The binder covers a largely hydrophobic surface of 1-deoxy-D-xylulose-5-phosphate synthase, made up of two strands with their neighbouring helices and loops. It is a 64-residue minibinder that pairs a strand of its own with each target strand and lays a helix alongside.

Target: MPSNMVVMAPSDEAELFHMVATAAAIDDRPSCFRYPRGNGIGMELPPGNKGIPLEIGKGRILKEGERVALLGYGTAVQSCLAAAALVEPHGLRLTVADARFCKPLDHALIRSLAKSHEVLITVEEGSIGGFGSHVAQFMALDGLLDGKLRYKSQF

Starting binder: EKKKYIFKLVAEIFKNPKNNKIFVTVRLFPIEVDDDDDDDDDDDDDDKMVKALVYFLFDLIKLL

In silico complex, binder last:
């Protein structure tokens, strides 16, 4: 993968329009993004079906919470939001963020989430992976990680 | 012909023993199963994915 490639994934249909606009605005570097496969979620489309170019390498916080932060990538962001809504009545108010980009990563967002929460969880769909390992590599190099345990569960 | 799926959650957990902060990577994906099932209600694949994440969150929070 070229070192200057922009890699992103939309969390919903509105974000897809924004990422198309972002890719169209980039003249001097390659970019790619993943199209959603699943059913639409009924999101309101941007005015005139026009996307607004995103700031490259910047994510967003969708829900403010405490103690535990979910950092979703692509359509997994919708799963994060739905899960956060389901656990909130049980007294657990999660932070939910949308990474938007796998390359370049939003380093400031990741640092902020890791430092302000007891637990930072990346969430992604699909067997390919890569987002979680990119974040783990960044955090290891930035001195934010110090060990590894593996957990596997089936639903 | 419809296929049956279960949802697999794979997590890698990293703990910083100096400050007890935890970092987790979660991957959610369907696994096609070879199953002679007697139930054809499979409209809620996204709902099953959310439920897997919710169960994981509850299990994780019990450890905090």
């Amino acid at each position: 993968m070229p070192s200057n490639m922009v890699v992103m994934a939309p969390s919903d249909e509105a974000e897809l329009f924004h990422m198309v606009a972002t890719a169209a605005a980039i003249d001097d570097r390659p970019s790619c993004f993943r199209y959603p496969r699943g059913n639409g979620i009924g999101m309101e489309l941007p005015p005139g079906n026009k996307g607004i170019p995103l700031e490259i390498g910047k994510g967003r916080i969708l829900k403010e919470g405490e103690r535990v932060a979910l950092l979703g990538y692509g359509t997994a962001v919708q799963s994060c939001l739905a899960a956060a809504a389901l656990v909130e009545p049980h007294g657990l108010r999660l932070t939910v963020a949308d990474a938007r980009f796998c390359k370049p990563l939003d380093h400031a967002l990741i640092r902020s989430l890791a430092k302000s929460h007891e637990v930072l969880i990346t969430v992604e769909e699909g067997s390919i992976g890569g987002f979680g390992s990119h974040v783990a590599q960044f955090m290891a190099l930035d001195g934010l990680l110090d060990g590894k345990l593996r957990y596997k569960s089936q639903f | 012909e419809k296929k049956k799926y279960i949802f697999k959650l794979v997590a890698e957990i990293f703990k910083n023993p100096k400050n007890n902060k935890i970092f987790v990577t979660v991957r959610l994906f369907p696994i096609e199963v070879d199953d002679d099932d007697d139930d054809d209600d499979d409209d809620d694949d996204d709902d099953k994915m959310v439920k897997a994440l919710v169960y994981f969150l509850f299990d994780l929070i019990k450890l905090l």

All structures and binding effects here are computed predictions, not measurements. Residues numbered up to 64 below are the binder's, and higher numbers are the target's. Each candidate is built on and compared with the incumbent, the best design so far.

If you make R27V+L57Y+F58M in the starting binder, predicted binding goes down. V27, on the second strand, keeps the contact with target E124. In the helix, Y57 trades L70 for V68 and V87, M58 loses V87, and nearby I61 leaves L92. Tyrosine may be too bulky here, though the replacements aren't tested separately.

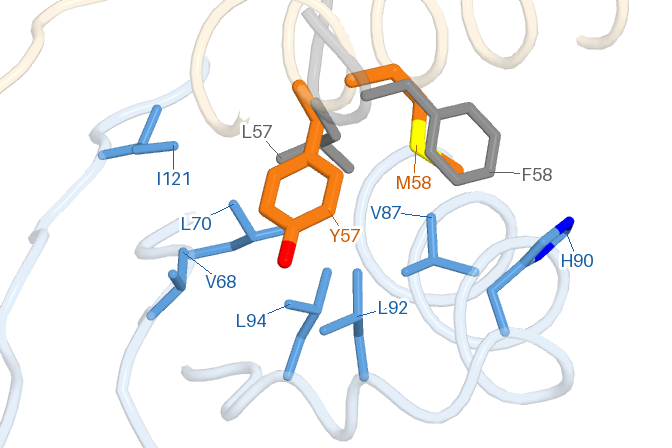
L57Y and F58M near target L70, V87 and H90, with old side chains gray, new ones orange and target residues blue. Throughout, dashed lines are the polar contacts of just the one model drawn; the description keeps to bonds found in a majority of the models.

Upon V24A+K51L+A52L, the complex is predicted to form about as readily. A24 retains strand pairing with target L120 and T122 and still touches I121, while the new helix leucines only graze L86 and F155. The first strand shifts its pairing along the target, with no net benefit.

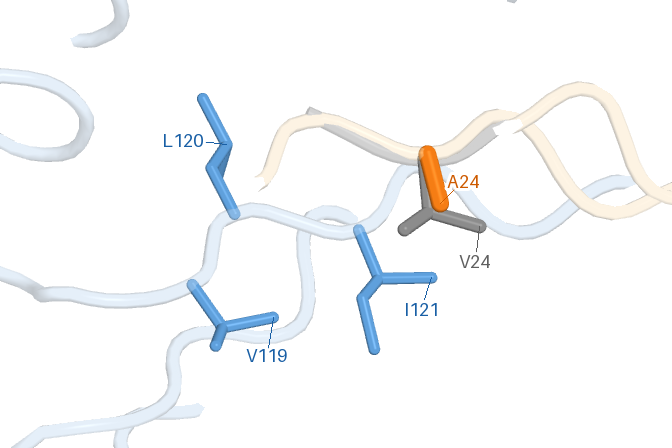
V24A beside target V119, L120 and I121.

For the E12S+P17A candidate, modelled affinity stays level. Serine gives up the first strand's salt bridges to target K148 and R150, and the loop alanine hardly reaches D146. Those salt bridges may be worth little, as is common when water competes for the charges.

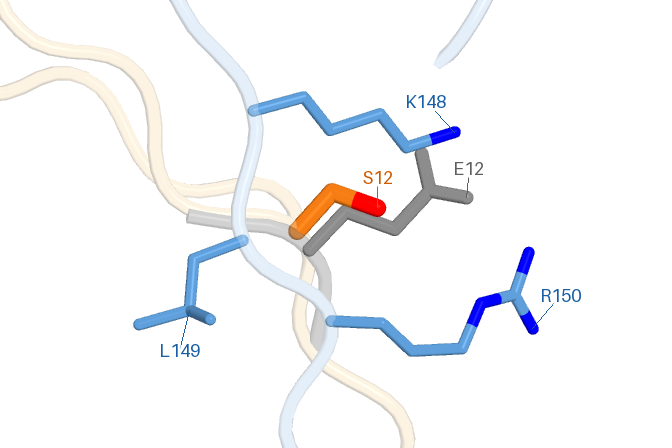
E12S beside target K148, L149 and R150.

The binder bearing L9V+K51E is expected to engage the target as tightly as the incumbent does. First-strand backbone bonds to target S153 and Y151 disappear, and helix position 51 has no lasting contact before or after. The contacts don't explain why the loss is tolerated.

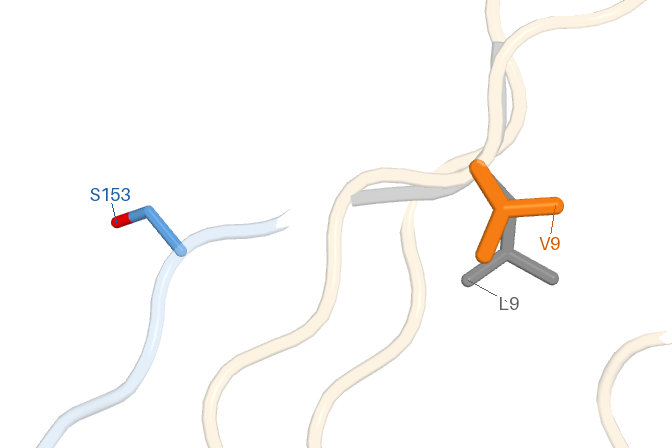
L9V beside target S153.

Change the binder by K8P+L9F+L53V, and predicted binding is impaired. V53 still meets target A83 and F9 finds F155, but the first strand loses backbone bonds to S153, Y151 and L149. Proline lacks an amide hydrogen and fits strands poorly, making it a plausible cause.

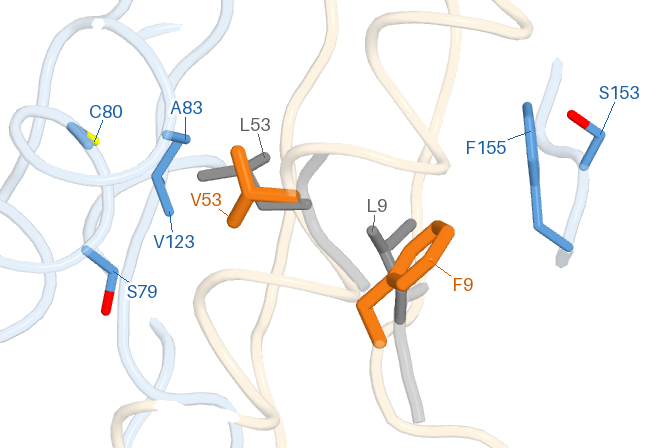
L53V and L9F with target A83, S153 and F155.

With F14K+L53M+V54T, computed binding drops. On the first strand, K14 keeps target L145 but loses K148. In the helix, M53 moves from A83 to V123, and T54 only skims A83, L86 and V87, where valine sat snugly. Polar side chains probably suit these greasy patches less well.

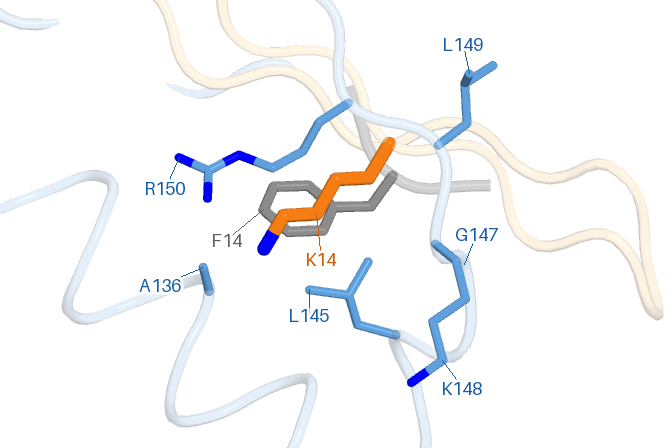
F14K near target L145 and K148.

Upon I6R+E12D+P30K, the modelled complex forms more readily. R6 rests against target Q154, which isoleucine only brushed. The shorter D12 keeps the R150 salt bridge, and K30, like the proline, makes no stable contact. Binder L9 and V10 gain packing, and K15 adds a backbone bond to D146. A better-seated first strand may explain the gain. All three replacements carry forward in the new incumbent.

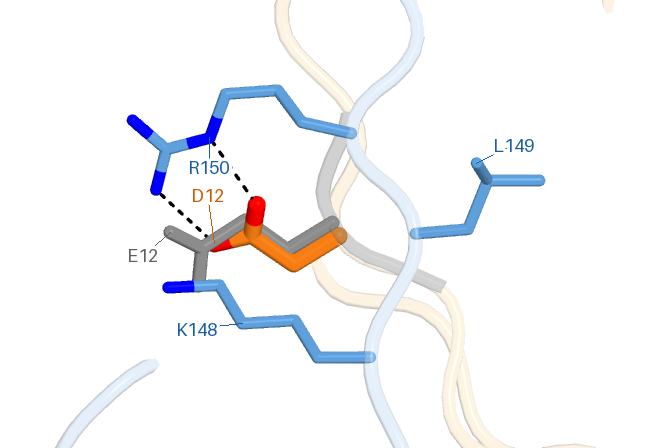
E12D beside target K148, L149 and R150.

For V10D+T25Y, predicted affinity is level with this incumbent. D10 keeps target K152 but loses R150. On the second strand, Y25 reaches beyond G132 to E124 and S133, while binder R27 loses E124. Gains and losses may cancel.

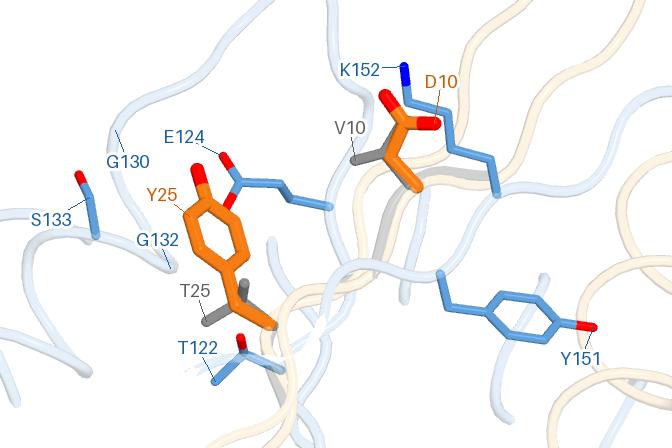
T25Y and V10D with target E124, G132, S133 and K152.

The candidate bearing D12E+V26Y is predicted to hold the target less tightly. E12 regains its salt bridge with target K148, while Y26 keeps its strand pairing but loses I121. Tyrosine may fit poorly in valine's place, or the reversion may undo part of the earlier gain.

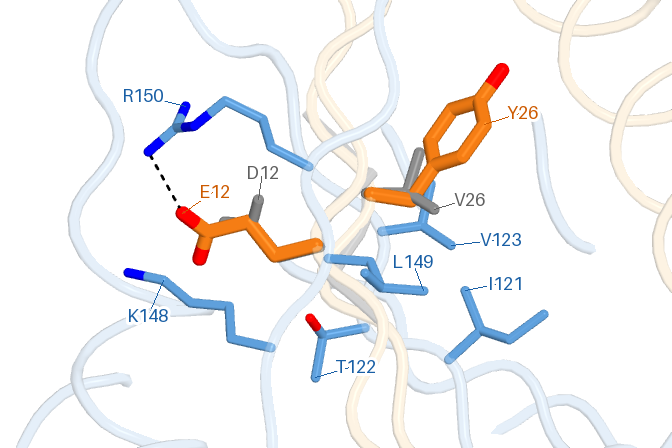
V26Y and D12E with target I121, V123, K148 and R150.

The replacements R6F+L28Y+F29Y have no net effect on computed binding. F6 touches target Q154 as arginine did, suggesting that the charge is dispensable. At the end of the second strand, Y28 adds packing against A76, E124 and E125, and Y29 reaches S127. Extra contact doesn't automatically pay.

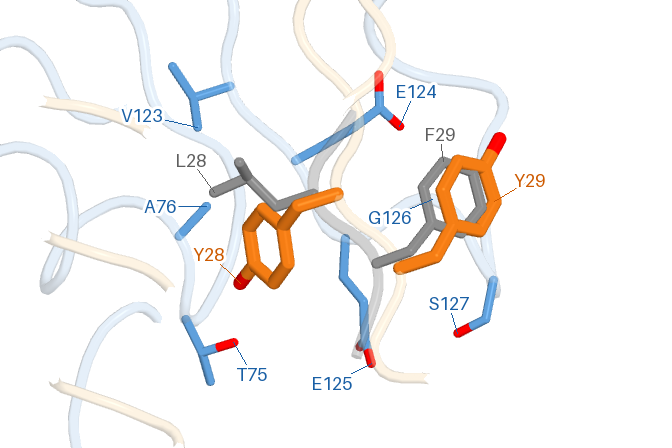
L28Y and F29Y near target A76 and V123 through S127.

If you make N16K+I61G+L64A, predicted binding goes down. K16 preserves the contact with target L144, but the shortened side chains at the binder's C-terminal end let go of L92 and V119. Lost hydrophobic contact is the likely cost, and glycine may also loosen the helix.

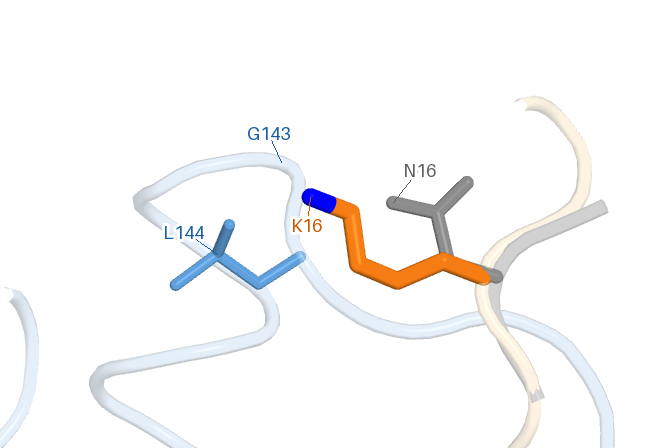
N16K beside target G143 and L144.

Upon I13A+V26S+L28H, the complex is predicted to form far less readily. S26 and H28 keep their backbone bonds, but the side-chain packing against target I121 and V123 vanishes. A13 touches Y151 instead of pairing with L149, and first-strand bonds to S153 and F155 go too. Disturbing both strands at once could explain the size of the drop.

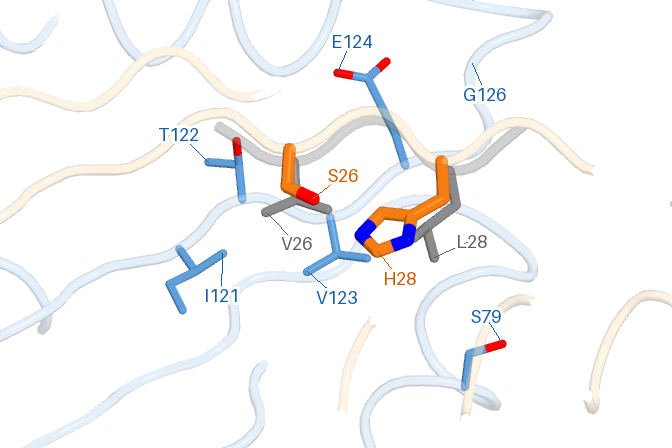
L28H and V26S along target I121, T122, V123 and E124.

For V26S+F29M+L64R, modelled affinity falls. S26 again loses target I121 and V123, although it adds a hydrogen bond to the T122 backbone. M29 has only a faint hold on G126, and R64 leaves V119. The new polar bond apparently cannot make up for the lost packing.

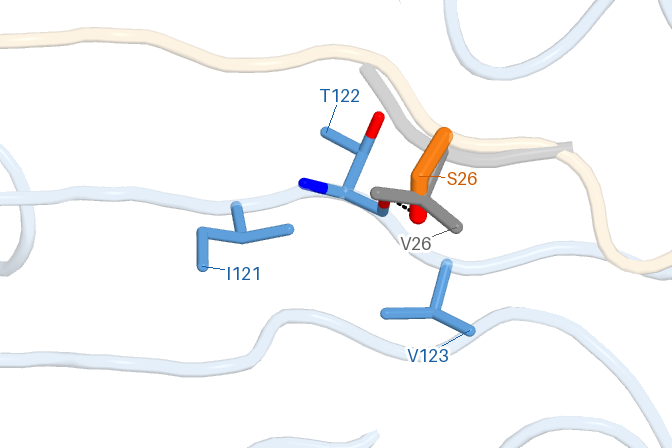
V26S beside target I121, T122 and V123.

The binder bearing A11L+L60E is expected to engage less tightly than the incumbent. L11 pairs with target K152 instead of Y151, and binder F7 loses its backbone bond to F155. In the helix, E60 abandons I121 for a salt bridge with K152. Either the slipped strand or a charge at a hydrophobic site could be responsible.

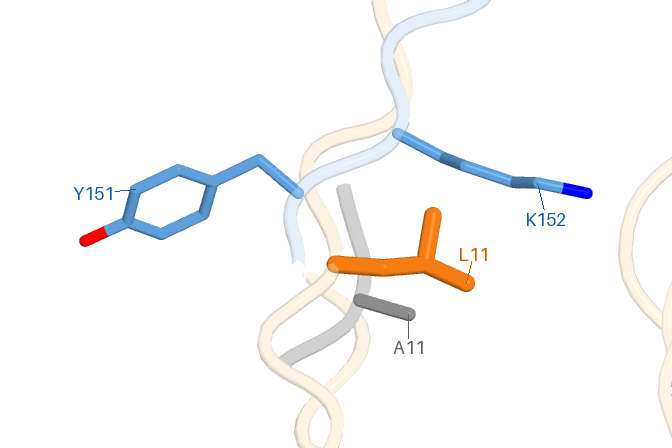
A11L beside target Y151 and K152.

Change the binder by V24A+Y55K+F58Y, and predicted binding is essentially unaffected. A24 again keeps its strand pairing. In the helix, K55 loses target F155 and Y58 retains only V87, while binder F56 picks up I121, perhaps compensating.

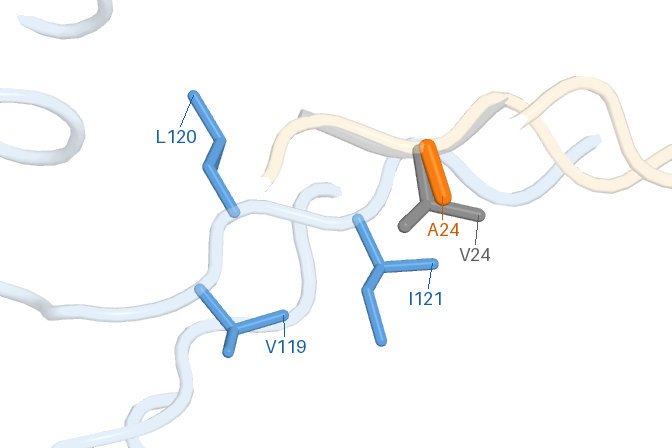
V24A with target V119, L120 and I121.

With F7H+V50T+I61M, computed binding stays put. H7 keeps the backbone bond to target F155 and also leans against that residue. T50 loses S79 but holds A82 and A83, and M61 covers L92 as isoleucine did. These replacements seem to preserve the contacts that matter.

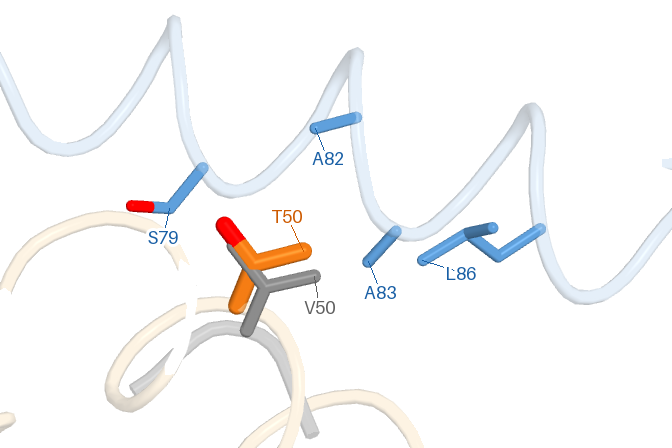
V50T near target S79, A82 and A83.

Upon A52L+L57I, the modelled complex forms more readily. In the helix, L52 spans target S153, Q154 and F155, where alanine reached only F155. I57 settles against L70, where the incumbent's leucine lightly brushed several residues. Better hydrophobic fit is a reasonable inference, but neither replacement is isolated, and A52L appeared earlier in a neutral combination. Both are kept.

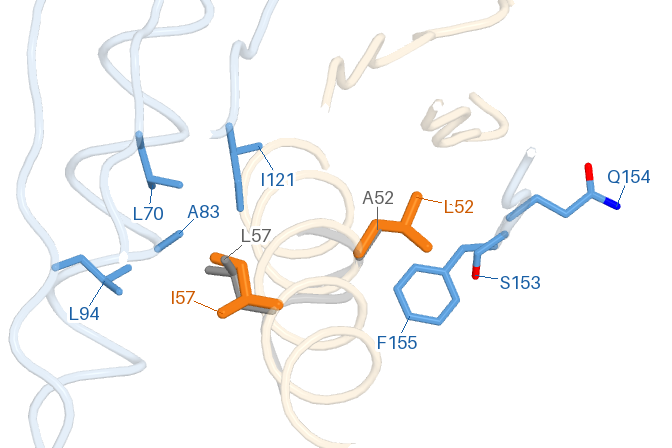
L57I and A52L with target L70, S153, Q154 and F155.

The best design overall is therefore the starting binder plus I6R+E12D+P30K+A52L+L57I. It is predicted to bind better than the start, with a confidently modelled interface.

Final binder: EKKKYRFKLVADIFKNPKNNKIFVTVRLFKIEVDDDDDDDDDDDDDDKMVKLLVYFIFDLIKLL

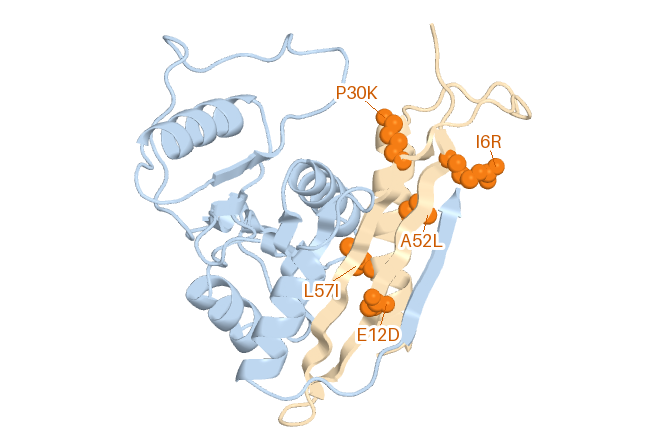
The final complex, with the target pale blue, the binder pale orange and side chains that differ from the start as orange spheres.

For this target, the predictions favor two well-paired strands backed by hydrophobic side chains. Binder positions 7, 9, 11, 13 and 15 make backbone bonds along target D146 to F155, and 22, 24, 26 and 28 do so along E118 to G126. The favored design has a small residue at 11, aspartate at 12 facing R150, phenylalanines at 14 and 23, and aliphatic residues at 26 and 28 over I121 and V123. Along the helix and its tail, the predictions favor aliphatic side chains at 52, 54, 57, 60, 61 and 64, with methionine tolerated at 61, and an aromatic ring at 58.

Since the replacements came in groups, the warnings are inferences: avoid proline in the first strand, tyrosine at 26 or 57, polar residues at 14, 26, 28, 54 or 60, and stripping the hydrophobic side chains from 61 and 64. Where a new salt bridge or hydrogen bond comes at the expense of hydrophobic packing, the predictions generally favor keeping the packing.